Nanobody substitutions at a helix and strand of Cas2

The surface covered by the nanobody consisted of a helix, a short loop and a β-strand of the CRISPR-associated endoribonuclease Cas2 from Desulfurobacterium atlanticum.

Target sequence: MKFKFSKRINNYVVIYDILSDKRRGWISAANRRRTKVSRILMEYGVRTQKSVFEIEINTQKDFNRLIRSLQKIMTKDDKIYIYPIDSKSLKRVRKLGSMIEYDFFF

Starting nanobody sequence: QVQLVETGGGLVQPGGSLKLSCAASGSISRFFLMGWYRQAPGKQRELVATMARDGDTYSEDSVKGRFTISRDNAKNTVYLQMNSLKPEDTAVYYCNAVRLDGILELYWGQGTQVTVSS

The predicted pose of the binder on its target:
């Protein structure tokens, strides 16, 4: 066996950077991709910063579906980081600075 | 370093069959997803079918029941069996792999032409 059984992690922090390439011409195309990424992630959780989401996914099928949805949108220059985080560690997150209502961002 | 090489494209009559192969330069067990996209002239690239590392498969509605994705881990190869081909299936077919090791990374082959014409 490649590793011991562990509890399935259901919580993730997703961080993305959608790149505009001048030679590919379109800042608005990058903005459309950012909007599509955020809409997908909102199905599973909440935005905590401009390009950061905390999500919960309870089944492997739903996780596969998330990745399929993201790959359809991404270009080779886009970066999406998906950090598994157990719920205990998520509750221990320390936040510095003013809280911003991210409901105004797409 | 990842290389994906598609083979098996060609010219076929409507109703015919083709089997595409995508050979990876290393173990395919490292990929979260492998699969196939296609791009017809003048159209955007679209997803056709994928297989997850756990064996879960997905196919777009337009190919469900006609196309079957499979793999051979020992040969580091993913296959697309295409049956009951239609002229609208004409496209360049691209192998795609997704690595997910903290970062979601996409890898693409160079494509193989499939032409369905009477």
């Amino acid at each position: 066996m490649k590793f011991k059984f562990s509890k399935r992690i259901n919580n993730y922090v997703v961080i993305y950077d959608i790149l505009s390439d001048k030679r590919r011409g379109w800042i608005s195309a990058a903005n459309r991709r950012r909007t599509k990424v955020s809409r997908i992630l909102m199905e599973y959780g909440v935005r905590t910063q401009k390009s950061v989401f905390e999500i919960e996914i309870n089944t492997q099928k739903d996780f596969n579906r998330l990745i399929r949805s993201l790959q359809k949108i991404m270009t080779k220059d886009d970066k999406i980081y998906i950090y598994p985080i157990d719920s205990k560690s998520l509750k221990r997150v320390r936040k510095l600075g003013s809280m911003i209502e991210y409901d105004f961002f797409f | 370093q990842v290389q994906l090489v598609e083979t098996g494209g060609g010219l076929v009559q409507p109703g015919g069959s083709l089997k595409l192969s995508c050979a990876a330069s290393g173990s395919i067990s490292r990929f979260f997803l492998m699969g196939w996209y296609r791009q017809a002239p003048g159209k955007q690239r679209e997803l056709v079918a994928t297989m997850a590392r756990d064996g879960d498969t997905y196919s777009e509605d337009s190919v469900k029941g006609r196309f079957t994705i499979s793999r051979d881990n020992a040969k580091n190869t993913v296959y697309l069996q295409m049956n009951s081909l239609k002229p609208e299936d004409t496209a360049v077919y691209y192998c795609n792999a997704v690595r997910l090791d903290g970062i979601l990374e996409l890898y693409w082959g160079q494509g193989t032409q499939v032409t369905v014409s009477s």

The target's helix presented hydrophobic F63, I67 and L70 alongside polar N64, R68, Q71 and K72. M74 lay in the loop, and K79 to Y83 along the strand. The binder's CDR1, CDR2 and framework met the helix, while CDR3 reached both helix and strand. Numbering runs sequentially along each chain, without an antibody scheme.

All the structures and binding effects that follow were computed, and none was measured. Each candidate was built from and compared with the parent sequence, the best design up to that point.

1. T50W, in CDR2, caused a large decrease in predicted affinity. The binder's threonine had hydrogen-bonded to target R68, whereas the tryptophan candidate could not be placed reliably on the target. The bulky indole probably did not fit where a small hydroxyl had served.

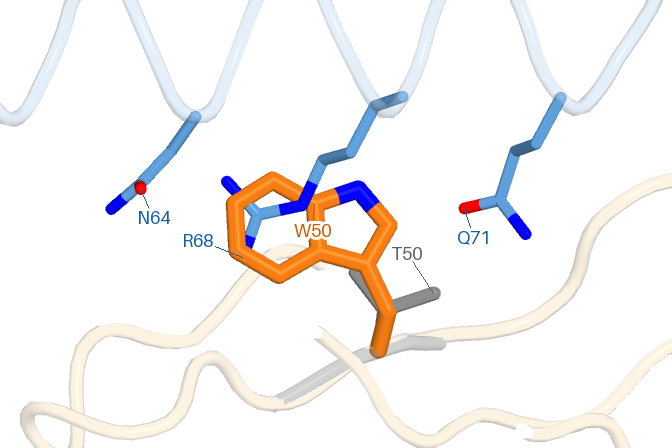
T50W is overlaid on the parent pose near target N64, R68 and Q71, with the old side chain gray, the new one orange and target residues blue. The close-ups each come from a single predicted structure, whose polar contacts are dashed; some don't hold up in repeat predictions, and the text doesn't count them.

2. With L33Q in CDR1, the binder was predicted to bind much more weakly. Leucine had rested against target I67 and R68, and glutamine left the binding mode uncertain. A polar amide was probably a poor partner for isoleucine and the aliphatic stem of arginine.

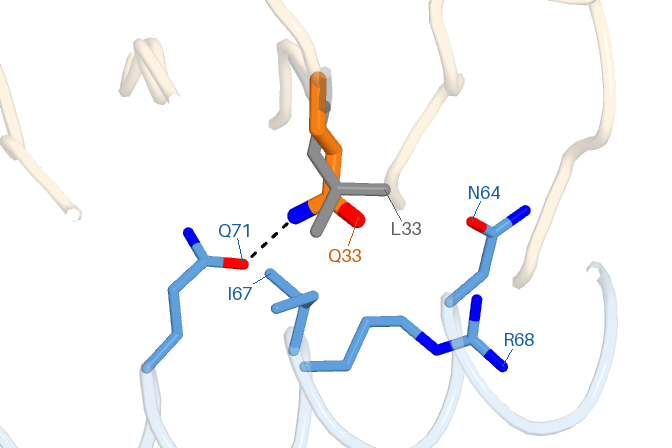
L33Q is shown with target N64, I67, R68 and Q71.

3. D56I and Y58N in CDR2, together with I103L in CDR3, sharply decreased predicted affinity. Binder D56 had formed a salt bridge and a backbone hydrogen bond with target R68, plus a hydrogen bond to N64. Binder Y58 had also leaned on R68, and I103 on target Y81. No dependable complex emerged, and this candidate alone could not show which substitution was responsible.

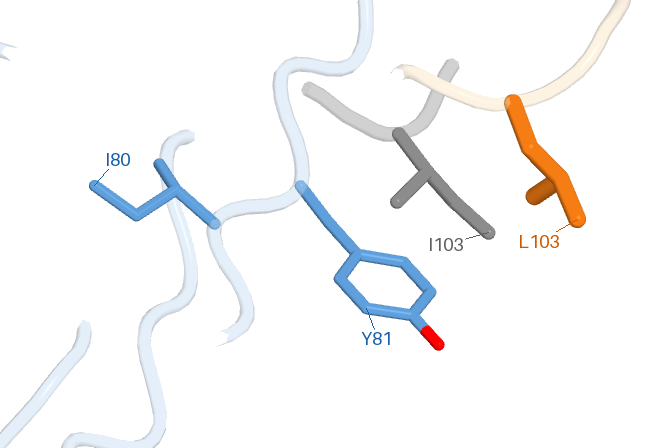
I103L is overlaid on the parent pose beside target I80 and Y81.

4. D56N alone was also predicted to bind far more weakly, with no settled orientation on the target. Asparagine kept roughly the size of aspartate and could still form hydrogen bonds, but it lacked the charge. This suggested that the salt bridge to target R68 was an important anchor.

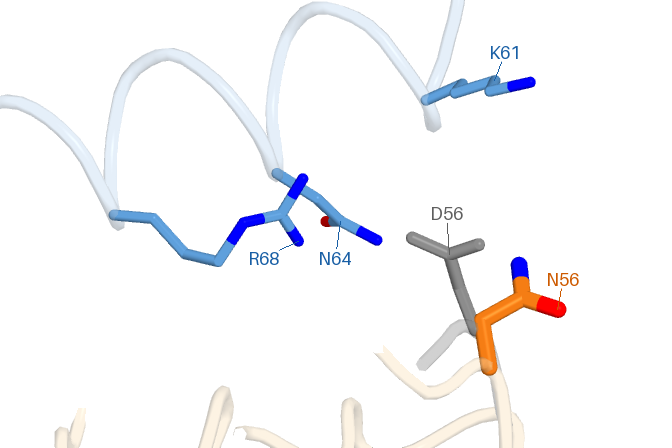
D56N is shown with target K61, N64 and R68.

5. Predicted affinity fell steeply with D54H in CDR2. The aspartate had only grazed target Q60 and N64, yet histidine gave no credible complex. Such faint contacts did not explain the loss.

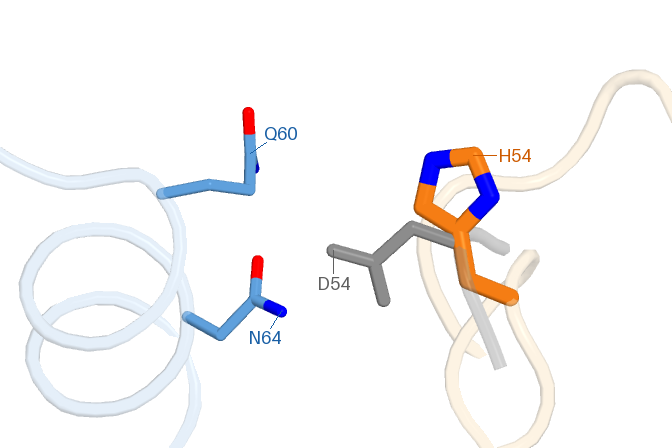
D54H is shown with target Q60 and N64.

6. The combination of F31L, L33Q and D56E was predicted to bind much more weakly, and its placement was unresolved. Binder F31, in CDR1, had made no consistent target contact. Glutamate preserved the charge that had faced target R68, on a longer side chain. Because L33Q had already been damaging alone, the other substitutions could not be judged.

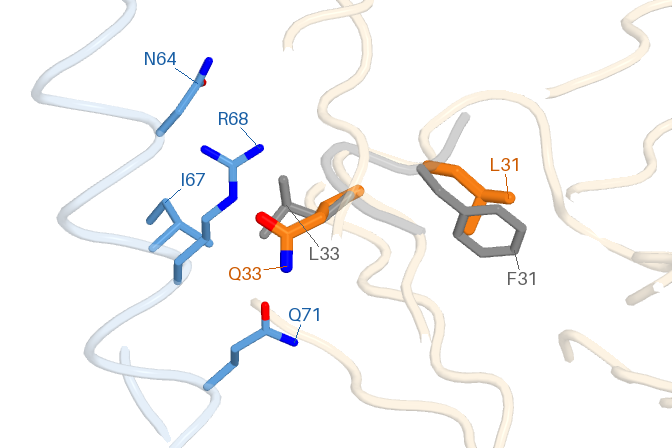
L33Q and F31L are overlaid on the parent pose near target N64, I67, R68 and Q71.

7. A52D in CDR2, with N96T and L106S in CDR3, left predicted affinity about the same. Binder D52 hydrogen-bonded to target N64, which alanine had only brushed, and T96 preserved asparagine's bond to target Q71. S106 replaced leucine's packing on target Q71 and M74 with a hydrogen bond to Q71. Elsewhere, binder T50 gained packing on R68 and W108 on Q71, while L33 lost its R68 contact and D56 kept its salt bridge but not its hydrogen bonds. Gains and losses apparently balanced, and the parent sequence stayed.

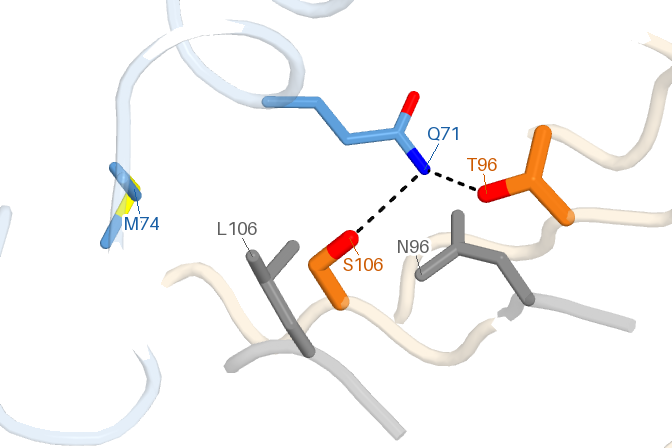
L106S and N96T are shown with target Q71 and M74.

8. T57I, in CDR2, made no appreciable difference to predicted affinity and was not kept. Both threonine and isoleucine merely skimmed target R68, so the added hydrophobic surface probably had little to lie against.

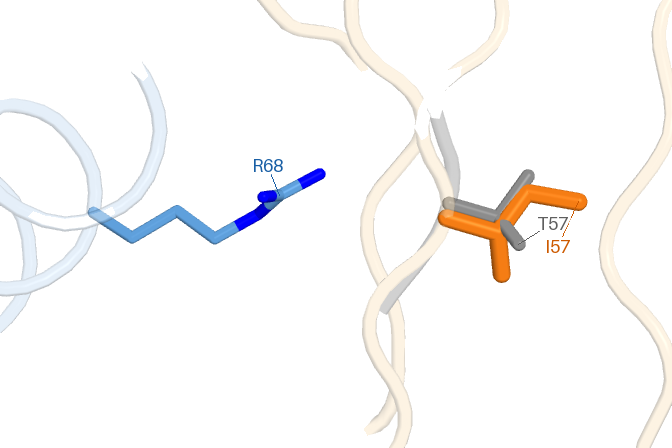
T57I is shown with target R68.

9. D54S produced a large decrease in predicted affinity and no trustworthy model of the complex. A small replacement had now fared as badly as histidine, despite the aspartate's marginal contact with target Q60 and N64. Both removed a negative charge, which may have favored this basic surface or supported the shape of CDR2.

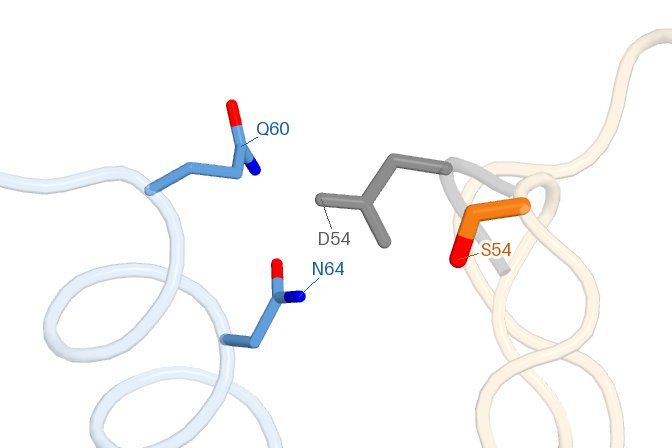
D54S is shown with target Q60 and N64.

10. The L33Y candidate was predicted to bind far more weakly. Leucine's packing on target I67 and R68 gave way to an ill-defined binding mode. Taken with L33Q, this suggested a need for a moderately sized aliphatic side chain, with little tolerance for polarity or a large ring.

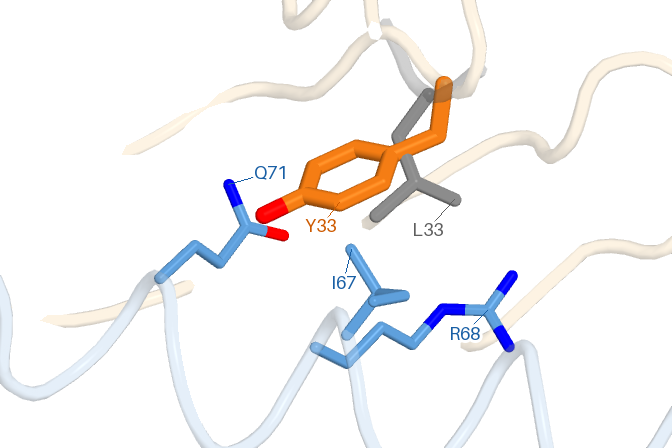
L33Y is overlaid on the parent pose near target I67, R68 and Q71.

11. Combining L33Y, T50P and D56Y greatly decreased predicted affinity, and no convincing arrangement was found. All three original binder residues had contacted target R68, through packing, a hydrogen bond and a salt bridge respectively. L33Y alone could have accounted for the result.

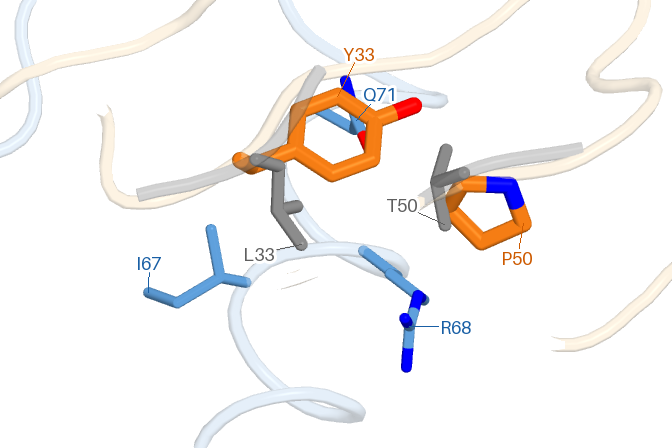
L33Y and T50P are overlaid on the parent pose near target I67, R68 and Q71.

12. T50V decreased predicted affinity, though less severely than T50W. Valine matched threonine's shape but lacked its hydroxyl, and the hydrogen bond to target R68 dwindled to a glancing contact. Binder L47 gained packing on R68, but D56 lost its salt bridge and its hydrogen bonds to R68 and N64. The hydroxyl may therefore have helped hold the arginine in position for D56.

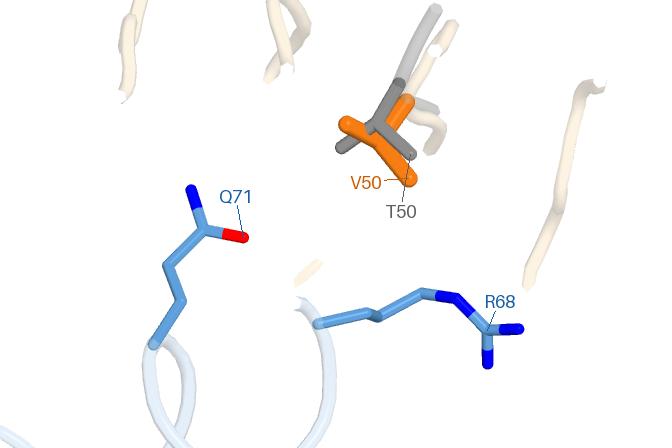
T50V is shown with target R68 and Q71.

13. With V98I in CDR3, predicted affinity dropped sharply. Valine had sat against target Q71, while isoleucine yielded no reliable fit. One extra carbon may have been too much for a snug site.

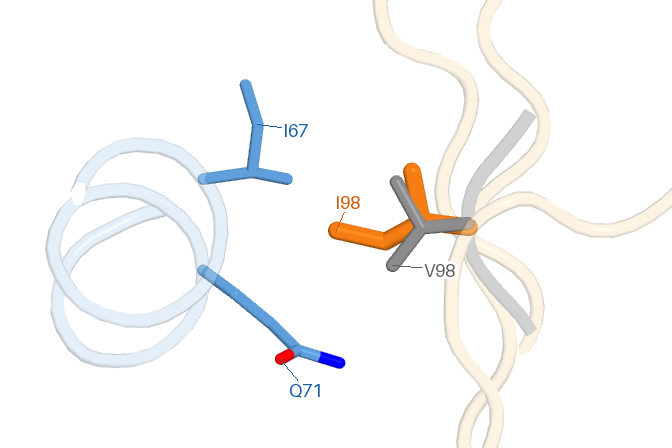
V98I is shown with target I67 and Q71.

14. L106V was predicted to bind much more weakly, leaving the binder's position in doubt. Leucine had covered target Q71 and M74, and the shorter, β-branched valine may have been unable to do so. Length alone was an insufficient explanation, since serine had been tolerated in candidate 7, where it hydrogen-bonded to Q71 and came with other substitutions.

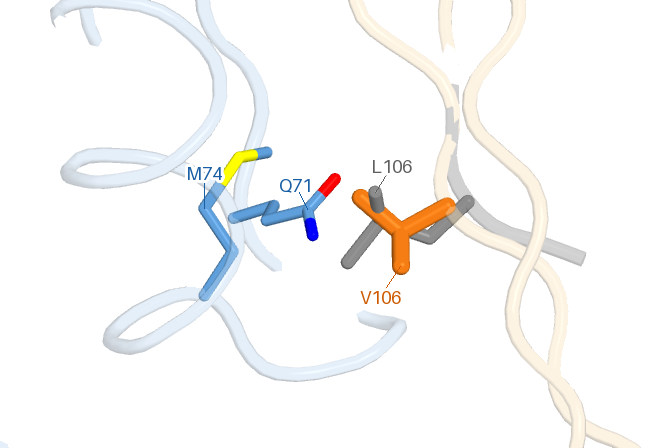
L106V is shown with target Q71 and M74.

15. I103L on its own increased predicted affinity and became the parent sequence. Isoleucine had contacted target Y81, whereas leucine reached both Y81 and K79, although binder V98 lost its packing on Q71. Moving the branch outward probably let the side chain cover more of the strand. The loss in candidate 3 thus most likely came from its CDR2 substitutions.

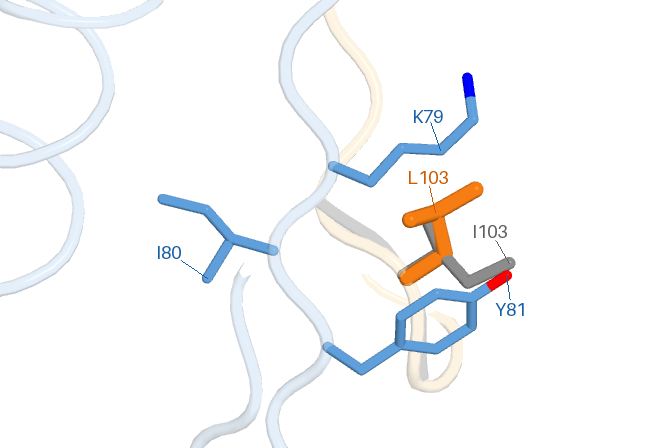
I103L is shown with target K79, I80 and Y81.

16. Adding G102P in CDR3 gave a candidate predicted to bind more tightly, and it was carried forward. Proline retained glycine's backbone-to-backbone hydrogen bond with target I82 and added packing against Y83. Its ring offered a nonpolar face to the tyrosine and may also have stiffened the loop in its bound shape.

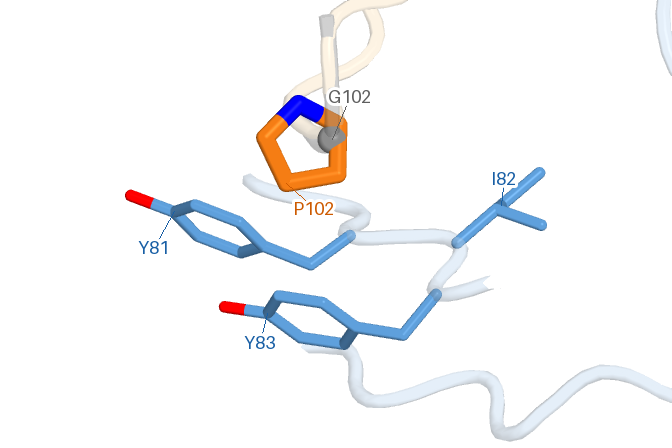
G102P is shown with target Y81, I82 and Y83.

17. Predicted affinity was essentially unchanged by L104M in CDR3. Like leucine, methionine nestled among target I67, L70, M74 and I80 and hydrogen-bonded to I80 through the backbone. It also touched Q71, as binder V98 did again, but these additions brought no clear benefit. The site appeared to accept either hydrophobic side chain, and leucine was retained.

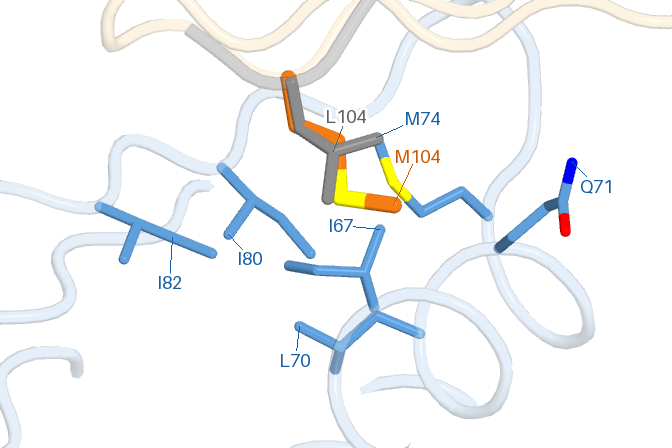
L104M is shown with target I67, L70, Q71, M74, I80 and I82.

18. F31L, T57R and Y58H together increased predicted affinity, giving a new parent sequence. Binder position 31 still had no lasting target contact, R57 remained at the fringe of target R68, and H58 lay against R68 as tyrosine had. Binder V98 regained its contact with Q71. These modest differences did not clearly explain the gain, and no single substitution could be credited.

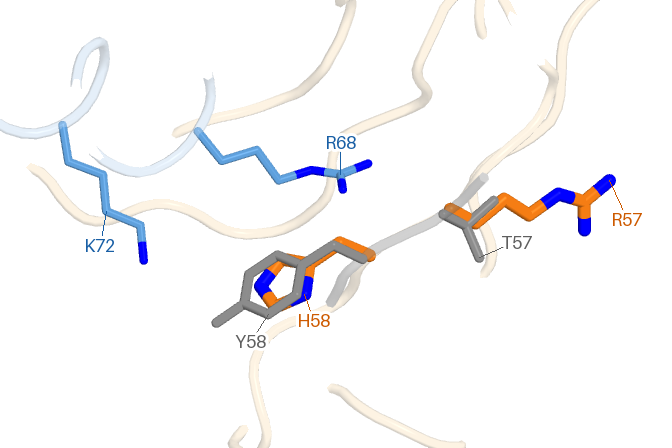
Y58H and T57R are shown with target R68 and K72.

19. M51P, in CDR2, was predicted to bind far more weakly and was discarded. Methionine had scarcely reached target R68, yet proline left no well-defined complex. Proline restricts the backbone and lacks an amide hydrogen, so it may have distorted the segment carrying binder T50 and D56.

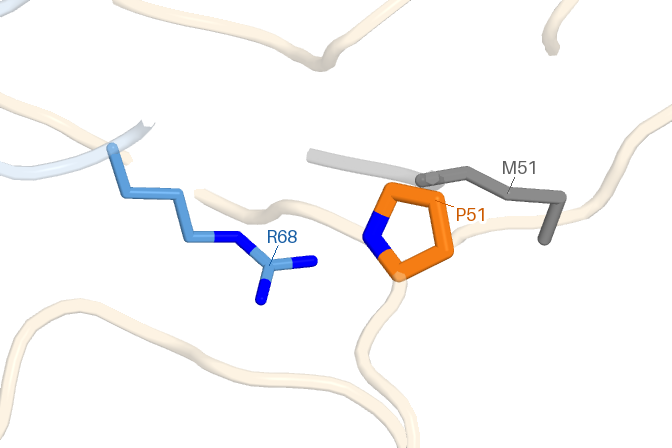
M51P is overlaid on the parent pose near target R68.

The best design overall was candidate 18, which carried F31L, T57R, Y58H, G102P and I103L. It was predicted to bind much more tightly than the starting nanobody, and its interface was modelled with confidence. In that model, binder D54 also hydrogen-bonded to target N64.

Final nanobody sequence: QVQLVETGGGLVQPGGSLKLSCAASGSISRLFLMGWYRQAPGKQRELVATMARDGDRHSEDSVKGRFTISRDNAKNTVYLQMNSLKPEDTAVYYCNAVRLDPLLELYWGQGTQVTVSS

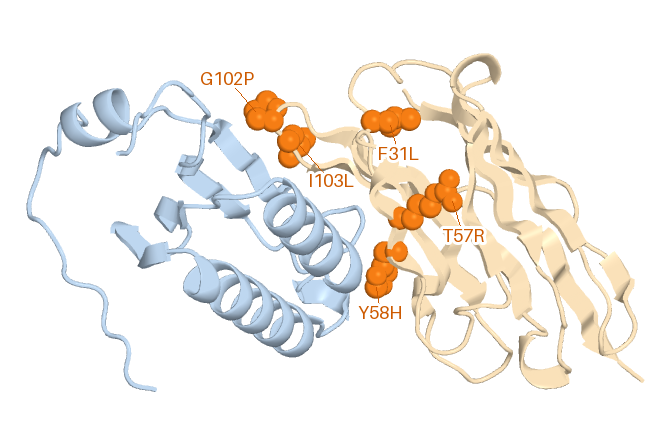
The final complex is shown with the target pale blue, the binder pale orange and side chains that differ from the start as orange spheres.

Along the target's helix, the predictions favored a close polar fit around R68 and N64, with a small hydroxyl at binder position 50 and aspartates at 54 and 56. They favored leucine at 33 against target I67 and R68, and valine at 98 and leucine at 106 against Q71. Binder F32 on target F63, N64 and I67, and the salt bridge from binder E60 to target K72, persisted but were never varied.

Along the strand, the predictions favored backbone pairing of CDR3 with target I80 and I82. The preferred binder side chains were proline at 102 against Y83, leucine at 103 across K79 and Y81, and leucine or methionine at 104 between helix and strand. They argued against removing the charge at 54 or 56, losing the hydroxyl at 50, placing polar or aromatic groups at 33, enlarging 98, and introducing valine at 106 or proline at 51.